Nanobody variants against an Alcaligenaceae acylphosphatase

Target acylphosphatase: MADCETVEVCVKGRVQGVGFRASALRHAHLYGVKGWVSNAANGSVELVLQGSTDAIDQMVSWLHIGPEQAQVEQVDIQRSYTDKRYDFFDIR

Starting nanobody: EVQLVESGGGVVQPGGSLRLSCAASGFTIDYYWMYWYRQAAGIERELIAAISSRGNAAYVDSVKGRFTISRDNSENTMYLQMNSLRAEDTGLYYCARNDYPTVGDRRIPNGSKSWGQGTLVTVSS

The site centres on a target helix with acidic D54 and D57 toward one end and S61 and H64 toward the other, beside a strand carrying I77. The nanobody's CDR2 covers the acidic end, CDR1 and framework residues gather around target H64 and I65, and CDR3 reaches toward the strand. Numbering is sequential along each chain, with no antibody scheme, and residues are the binder's unless marked as the target's. All structures and binding effects here, however plausible, are computed rather than measured.

1. Effect on affinity of N to Y at position 110: none expected. In CDR3, N110 only grazes target Q74 and D76. The tyrosine rests against target Q74, apparently to little benefit, and the starting design remains the current lead.

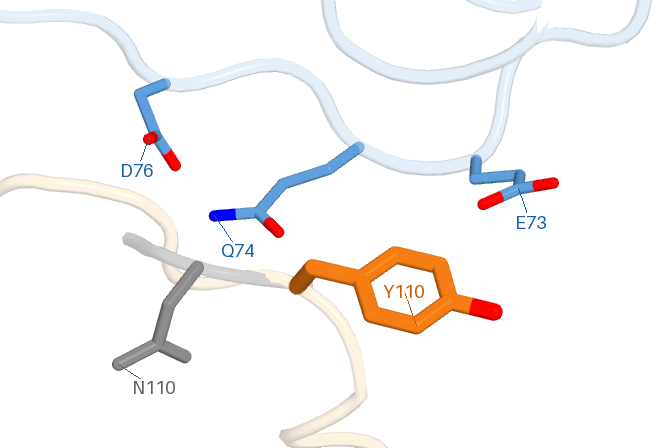
N to Y at position 110, with the old side chain gray, the new one orange, and target E73, Q74 and D76 blue. Only one of the repeated predictions is pictured each time, with dashes for its possible hydrogen bonds; some don't hold up in repeat predictions, and the text doesn't count them.

2. Modelled with the target, the candidate with R to S at position 54 is seemingly a far weaker binder. R54 in CDR2 lies against target T53 and D57 and forms a salt bridge with target D54. Serine has neither the reach nor the charge, which may explain why no reliable pose emerges.

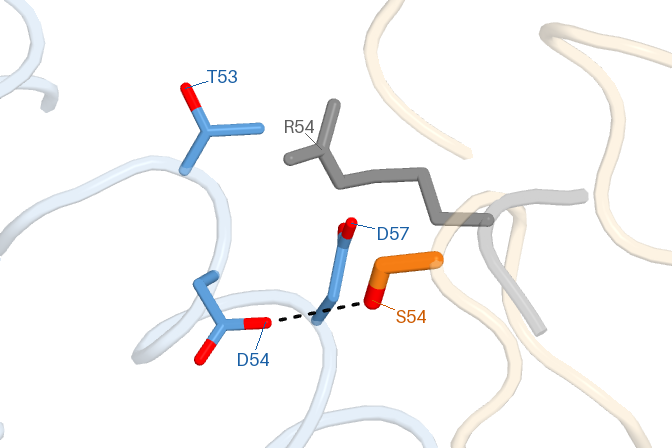
R to S at position 54, with target T53, D54 and D57.

3. The candidate with Y to W at position 35, S to M at 52, R to H at 54 and D to G at 105 is predicted to perform far worse than the current lead. The original residues make polar contacts with target H64, D57, D54 and Y81, respectively. All four are put at risk, but the pose is uncertain and the blame cannot be divided.

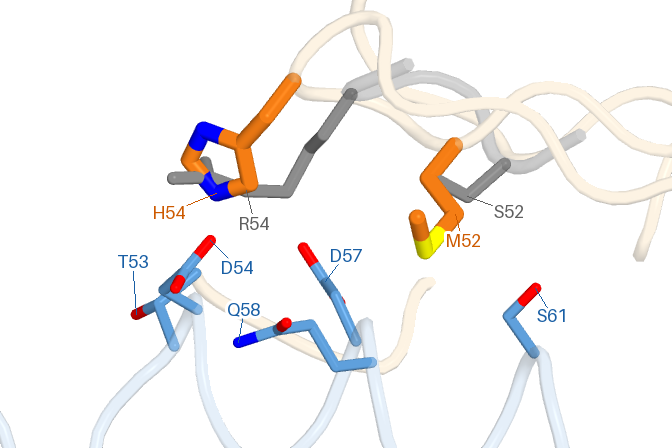
R to H at position 54 and S to M at 52, with target T53, D54, D57, Q58 and S61.

4. Predicted effect on affinity of A to F at position 58: strongly detrimental. The methyl group of A58, in CDR2, sits against target S61. A phenyl ring probably cannot fit so close to the helix, and the candidate cannot be placed with confidence.

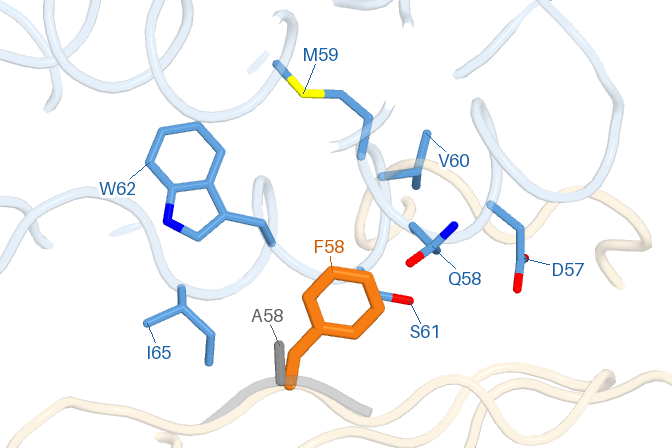
A to F at position 58, overlaid on the earlier pose, with target D57 through W62 and I65.

5. With N to Y at position 56, A to M at 58, I to W at 108 and G to Y at 111, the modelled candidate appears to bind far more weakly. In the current lead, N56 hydrogen-bonds to target D54 and D57, and I108 touches target H64 and I77. Every substitution adds bulk, so crowding is plausible, though no dependable pose shows where.

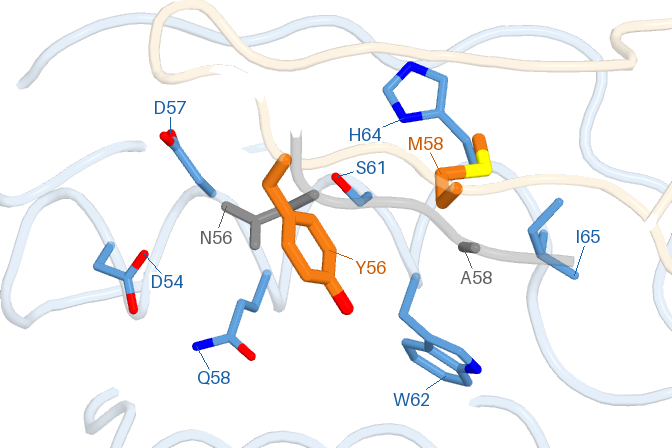
N to Y at position 56 and A to M at 58, with target residues including D54, D57, Q58 and S61.

6. The candidate with Y to Q at position 59 is predicted to perform on par with the current lead. Either CDR2 side chain merely brushes target I65, suggesting that the ring contributes little. A salt bridge appears between R106 and target E5 without a net benefit, and the substitution is not kept.

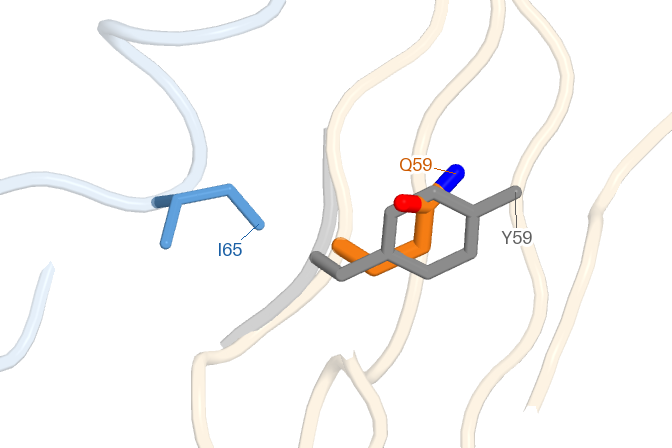
Y to Q at position 59, with target I65.

7. Expected effect on affinity of G to T at position 111: detrimental. G111 in CDR3 hardly reaches target Q74, and the candidate's pose is unresolved, so contacts do not explain the loss. The loop may need glycine's backbone freedom.

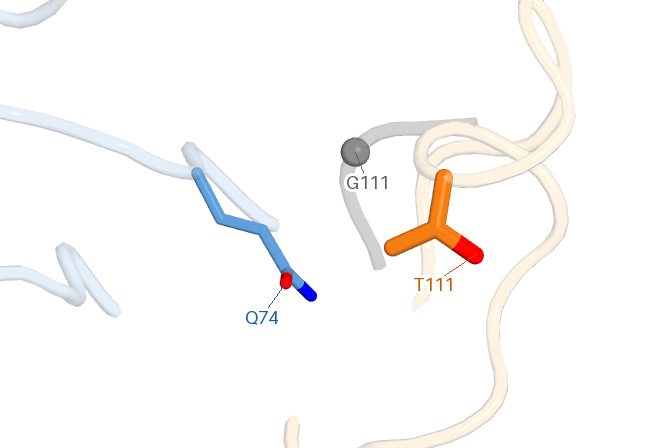
G to T at position 111, overlaid on the earlier pose, with target Q74.

8. Modelled with Y to Q at position 35, S to Y at 52, I to H at 108 and G to W at 111, the nanobody seems a much weaker binder. Y35 and I108 both contact target H64 in the current lead, while S52 hydrogen-bonds to target D57. With all three CDRs altered and no trustworthy pose, no single cause stands out.

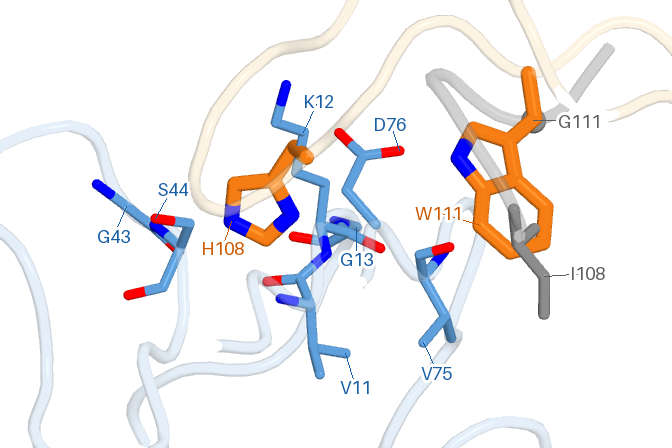
I to H at position 108 and G to W at 111, overlaid on the earlier pose, with target residues including K12, V75 and D76.

9. The candidate with S to K at position 52 is predicted to fare far worse than the current lead. The small CDR2 serine hydrogen-bonds to target D57. Lysine offers a complementary charge but is probably too long for the space, and no convincing complex forms.

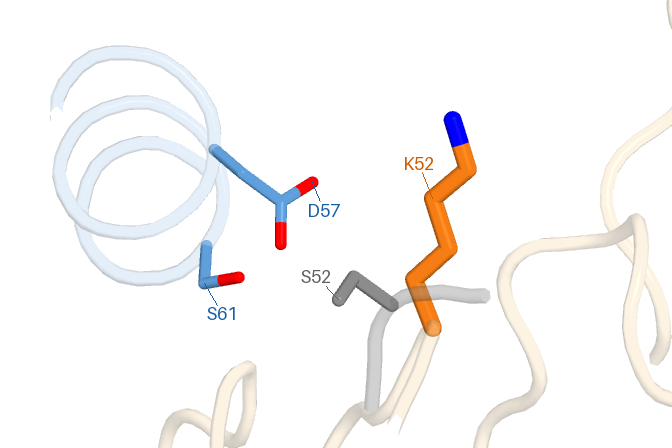
S to K at position 52, overlaid on the earlier pose, with target D57 and S61.

10. Computed effect on affinity of R to K at position 54: detrimental. Lysine keeps the positive charge that pairs with target D54, and costs less than serine does, yet its pose is uncertain. Arginine's flat guanidinium group, with its several hydrogen-bond donors, may suit this acidic patch better.

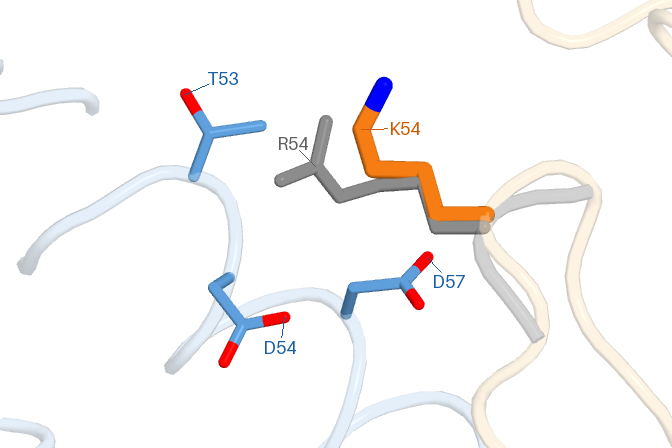
R to K at position 54, with target T53, D54 and D57.

11. Modelled in complex, the candidate with W to M at position 33 is seemingly a stronger binder. W33 in CDR1 lies against target V60, S61 and H64. Methionine keeps only the last two, and Y35 also stops packing against target H64, so the contacts do not explain the gain. A slimmer, flexible chain may fit more easily. This candidate becomes the current lead.

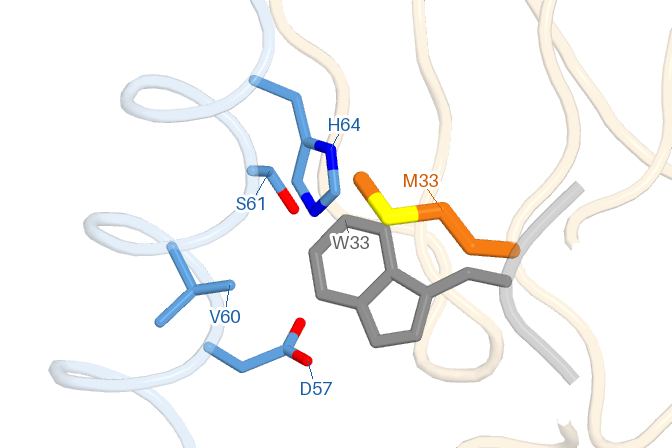
W to M at position 33, with target D57, V60, S61 and H64.

12. The candidate with N to T at position 56 is predicted to perform far worse than the current lead. N56 in CDR2 hydrogen-bonds to target D54 and D57, touches target Q58 and shares a backbone-mediated hydrogen bond with target S61. Shorter, branched threonine probably cannot span this network, and yields no reliable pose.

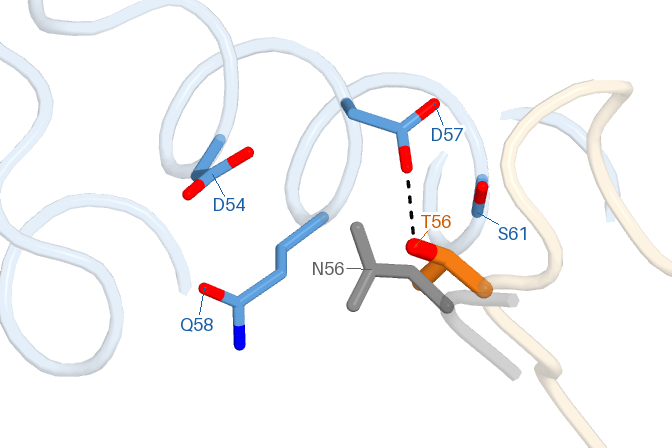
N to T at position 56, with target D54, D57, Q58 and S61.

13. Predicted effect on affinity of S to L at position 52, Y to R at 59, R to S at 107 and G to K at 111: strongly detrimental. Of the original residues, only S52 makes a firm contact, its hydrogen bond to target D57. Losing it is a reasonable suspect, but the substitutions are not separated and the pose is unsettled.

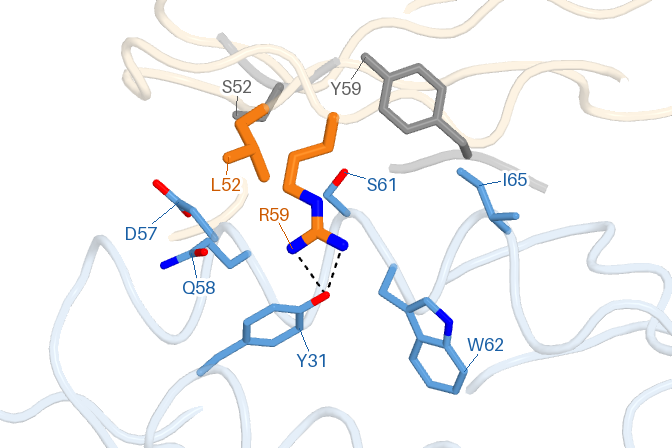
S to L at position 52 and Y to R at 59, with target residues including D57, S61 and I65.

14. With M to I at position 33, A to G at 58, I to R at 108 and N to S at 110, the modelled candidate looks a far weaker binder. M33 and A58 rest on the target helix, while I108 and N110 meet target I77 and Q74. Packing may suffer on both surfaces, though no credible pose confirms this.

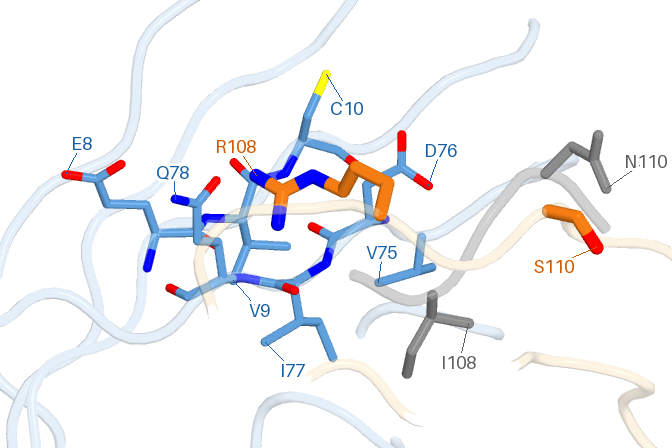
I to R at position 108 and N to S at 110, overlaid on the earlier pose, with target E8 through C10 and V75 through Q78.

15. The candidate with M to L at position 33 is expected to perform worse than the current lead. Leucine keeps the contact with target H64 but loses target S61. Unbranched methionine seems better shaped to lie along both.

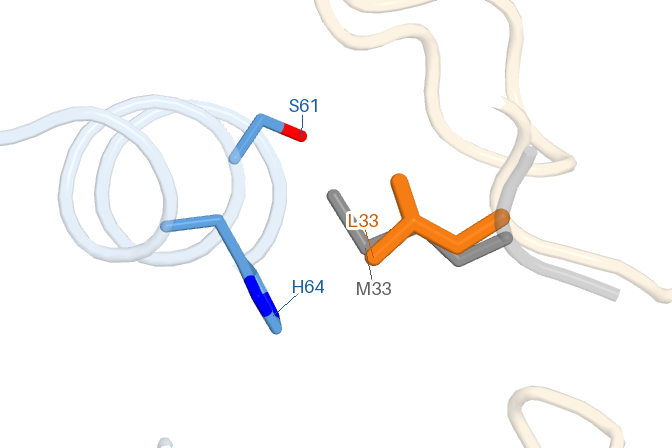
M to L at position 33, with target S61 and H64.

16. Expected effect on affinity of N to D at position 56: strongly detrimental. Aspartate preserves the shape but replaces a hydrogen-bond donor with a negative charge beside target D54 and D57. Repulsion is the likely cause, and the candidate finds no secure placement.

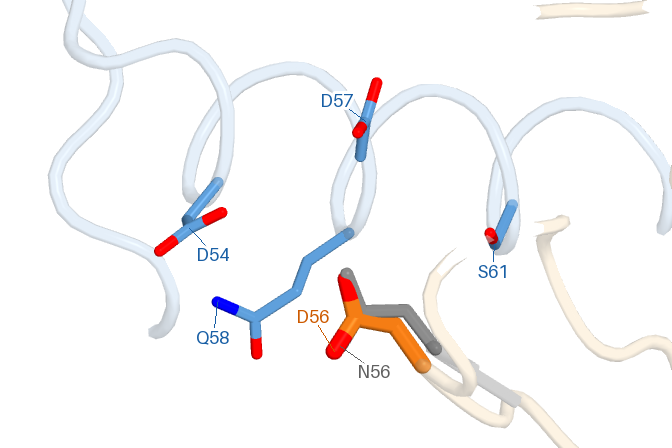
N to D at position 56, with target D54, D57, Q58 and S61.

17. Modelled with the target, the candidate with P to Y at position 109 is seemingly a far stronger binder. P109 in CDR3 only skims target Q74 and D76. Tyrosine packs against target V60, H64, V75 and I77, and its backbone hydrogen-bonds to that of target V75. D105 gains a backbone pairing with target R79 and packing against target Y81, and Y35 again rests on target H64. Proline lacks a backbone NH, so replacing it plausibly lets CDR3 pair with the strand. This candidate becomes the current lead.

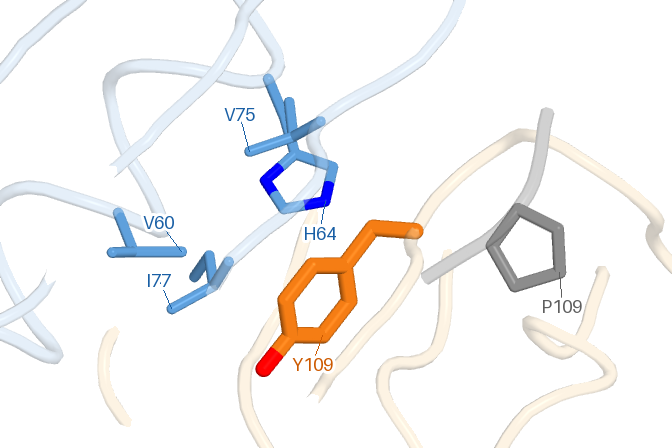
P to Y at position 109, with the old binder overlaid on the new pose beside target V60, H64, V75 and I77.

18. The candidate with V to G at position 103, I to S at 108, Y to L at 109 and N to G at 110 is predicted to outperform the current lead. Where I108 leans on target Q74, S108 hydrogen-bonds to target Q74 and D76. L109 loses target V60 but keeps tyrosine's other contacts, including the backbone bond. Position 103 still has no steady contact, position 110 stays peripheral, and R106 gains packing against target Q78. The new polar bonds may help, but no substitution can be credited alone. All four are carried forward.

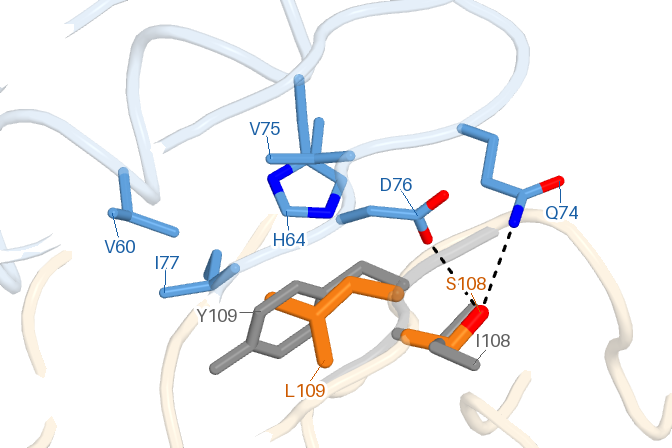
Y to L at position 109 and I to S at 108, with target V60, H64 and Q74 through I77.

19. Predicted effect on affinity of L to P at position 109: strongly detrimental. Leucine's packing and its backbone bond to target V75 disappear, leaving proline just grazing target V75 and D76. D105 also loses its backbone bond to target R79 and its packing against target R79 and Y81, suggesting that proline loosens the pairing along the strand. The current lead stands.

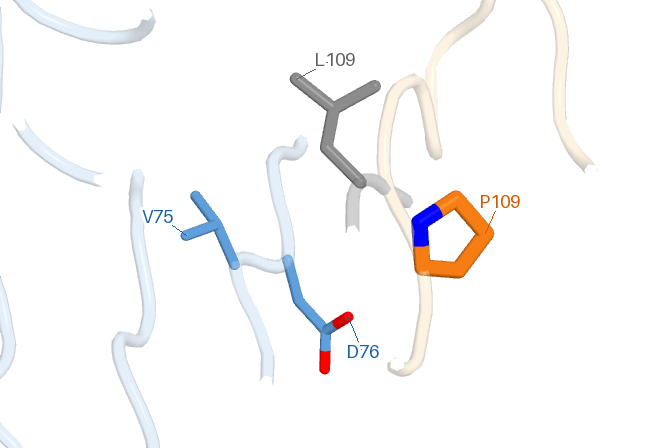
L to P at position 109, with the old binder overlaid on the new pose beside target V75 and D76.

The best design overall is candidate 18, which carries M33, G103, S108, L109 and G110 and is predicted to bind far better than the start, with a confidently modelled interface.

Final nanobody: EVQLVESGGGVVQPGGSLRLSCAASGFTIDYYMMYWYRQAAGIERELIAAISSRGNAAYVDSVKGRFTISRDNSENTMYLQMNSLRAEDTGLYYCARNDYPTGGDRRSLGGSKSWGQGTLVTVSS

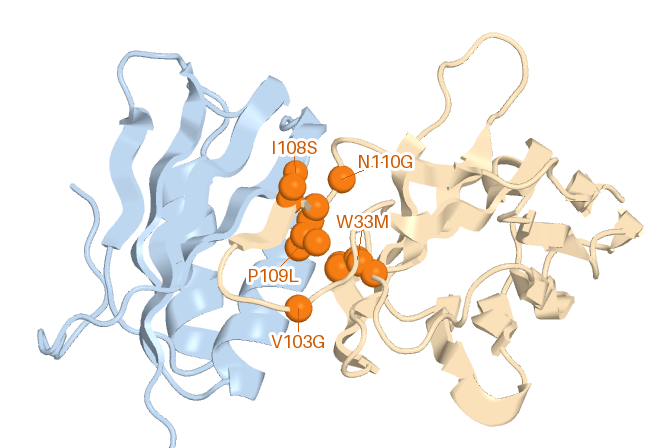
The final complex, with the target pale blue, the binder pale orange, and side chains that differ from the start as orange spheres.

The predictions favor a binder that holds both the target's helix and the neighbouring strand. At acidic target D54 and D57, they favor a small hydroxyl at binder position 52, arginine at 54 and a neutral amide at 56, with compact alanine at 58 against target S61. Near target H64, methionine at 33 is preferred to tryptophan or leucine, and Y35 supplies a hydrogen bond.

Along the strand, they favor a hydrophobic residue with a free backbone NH at position 109, such as leucine or tyrosine. In the final model, the backbones of D105, R107 and L109 pair with target R79, I77 and V75, and S108 adds polar bonds whose separate value is untested. The predictions argue against proline at 109, bulk at 52 or 58, loss of arginine at 54, aspartate or threonine at 56, and threonine in place of G111.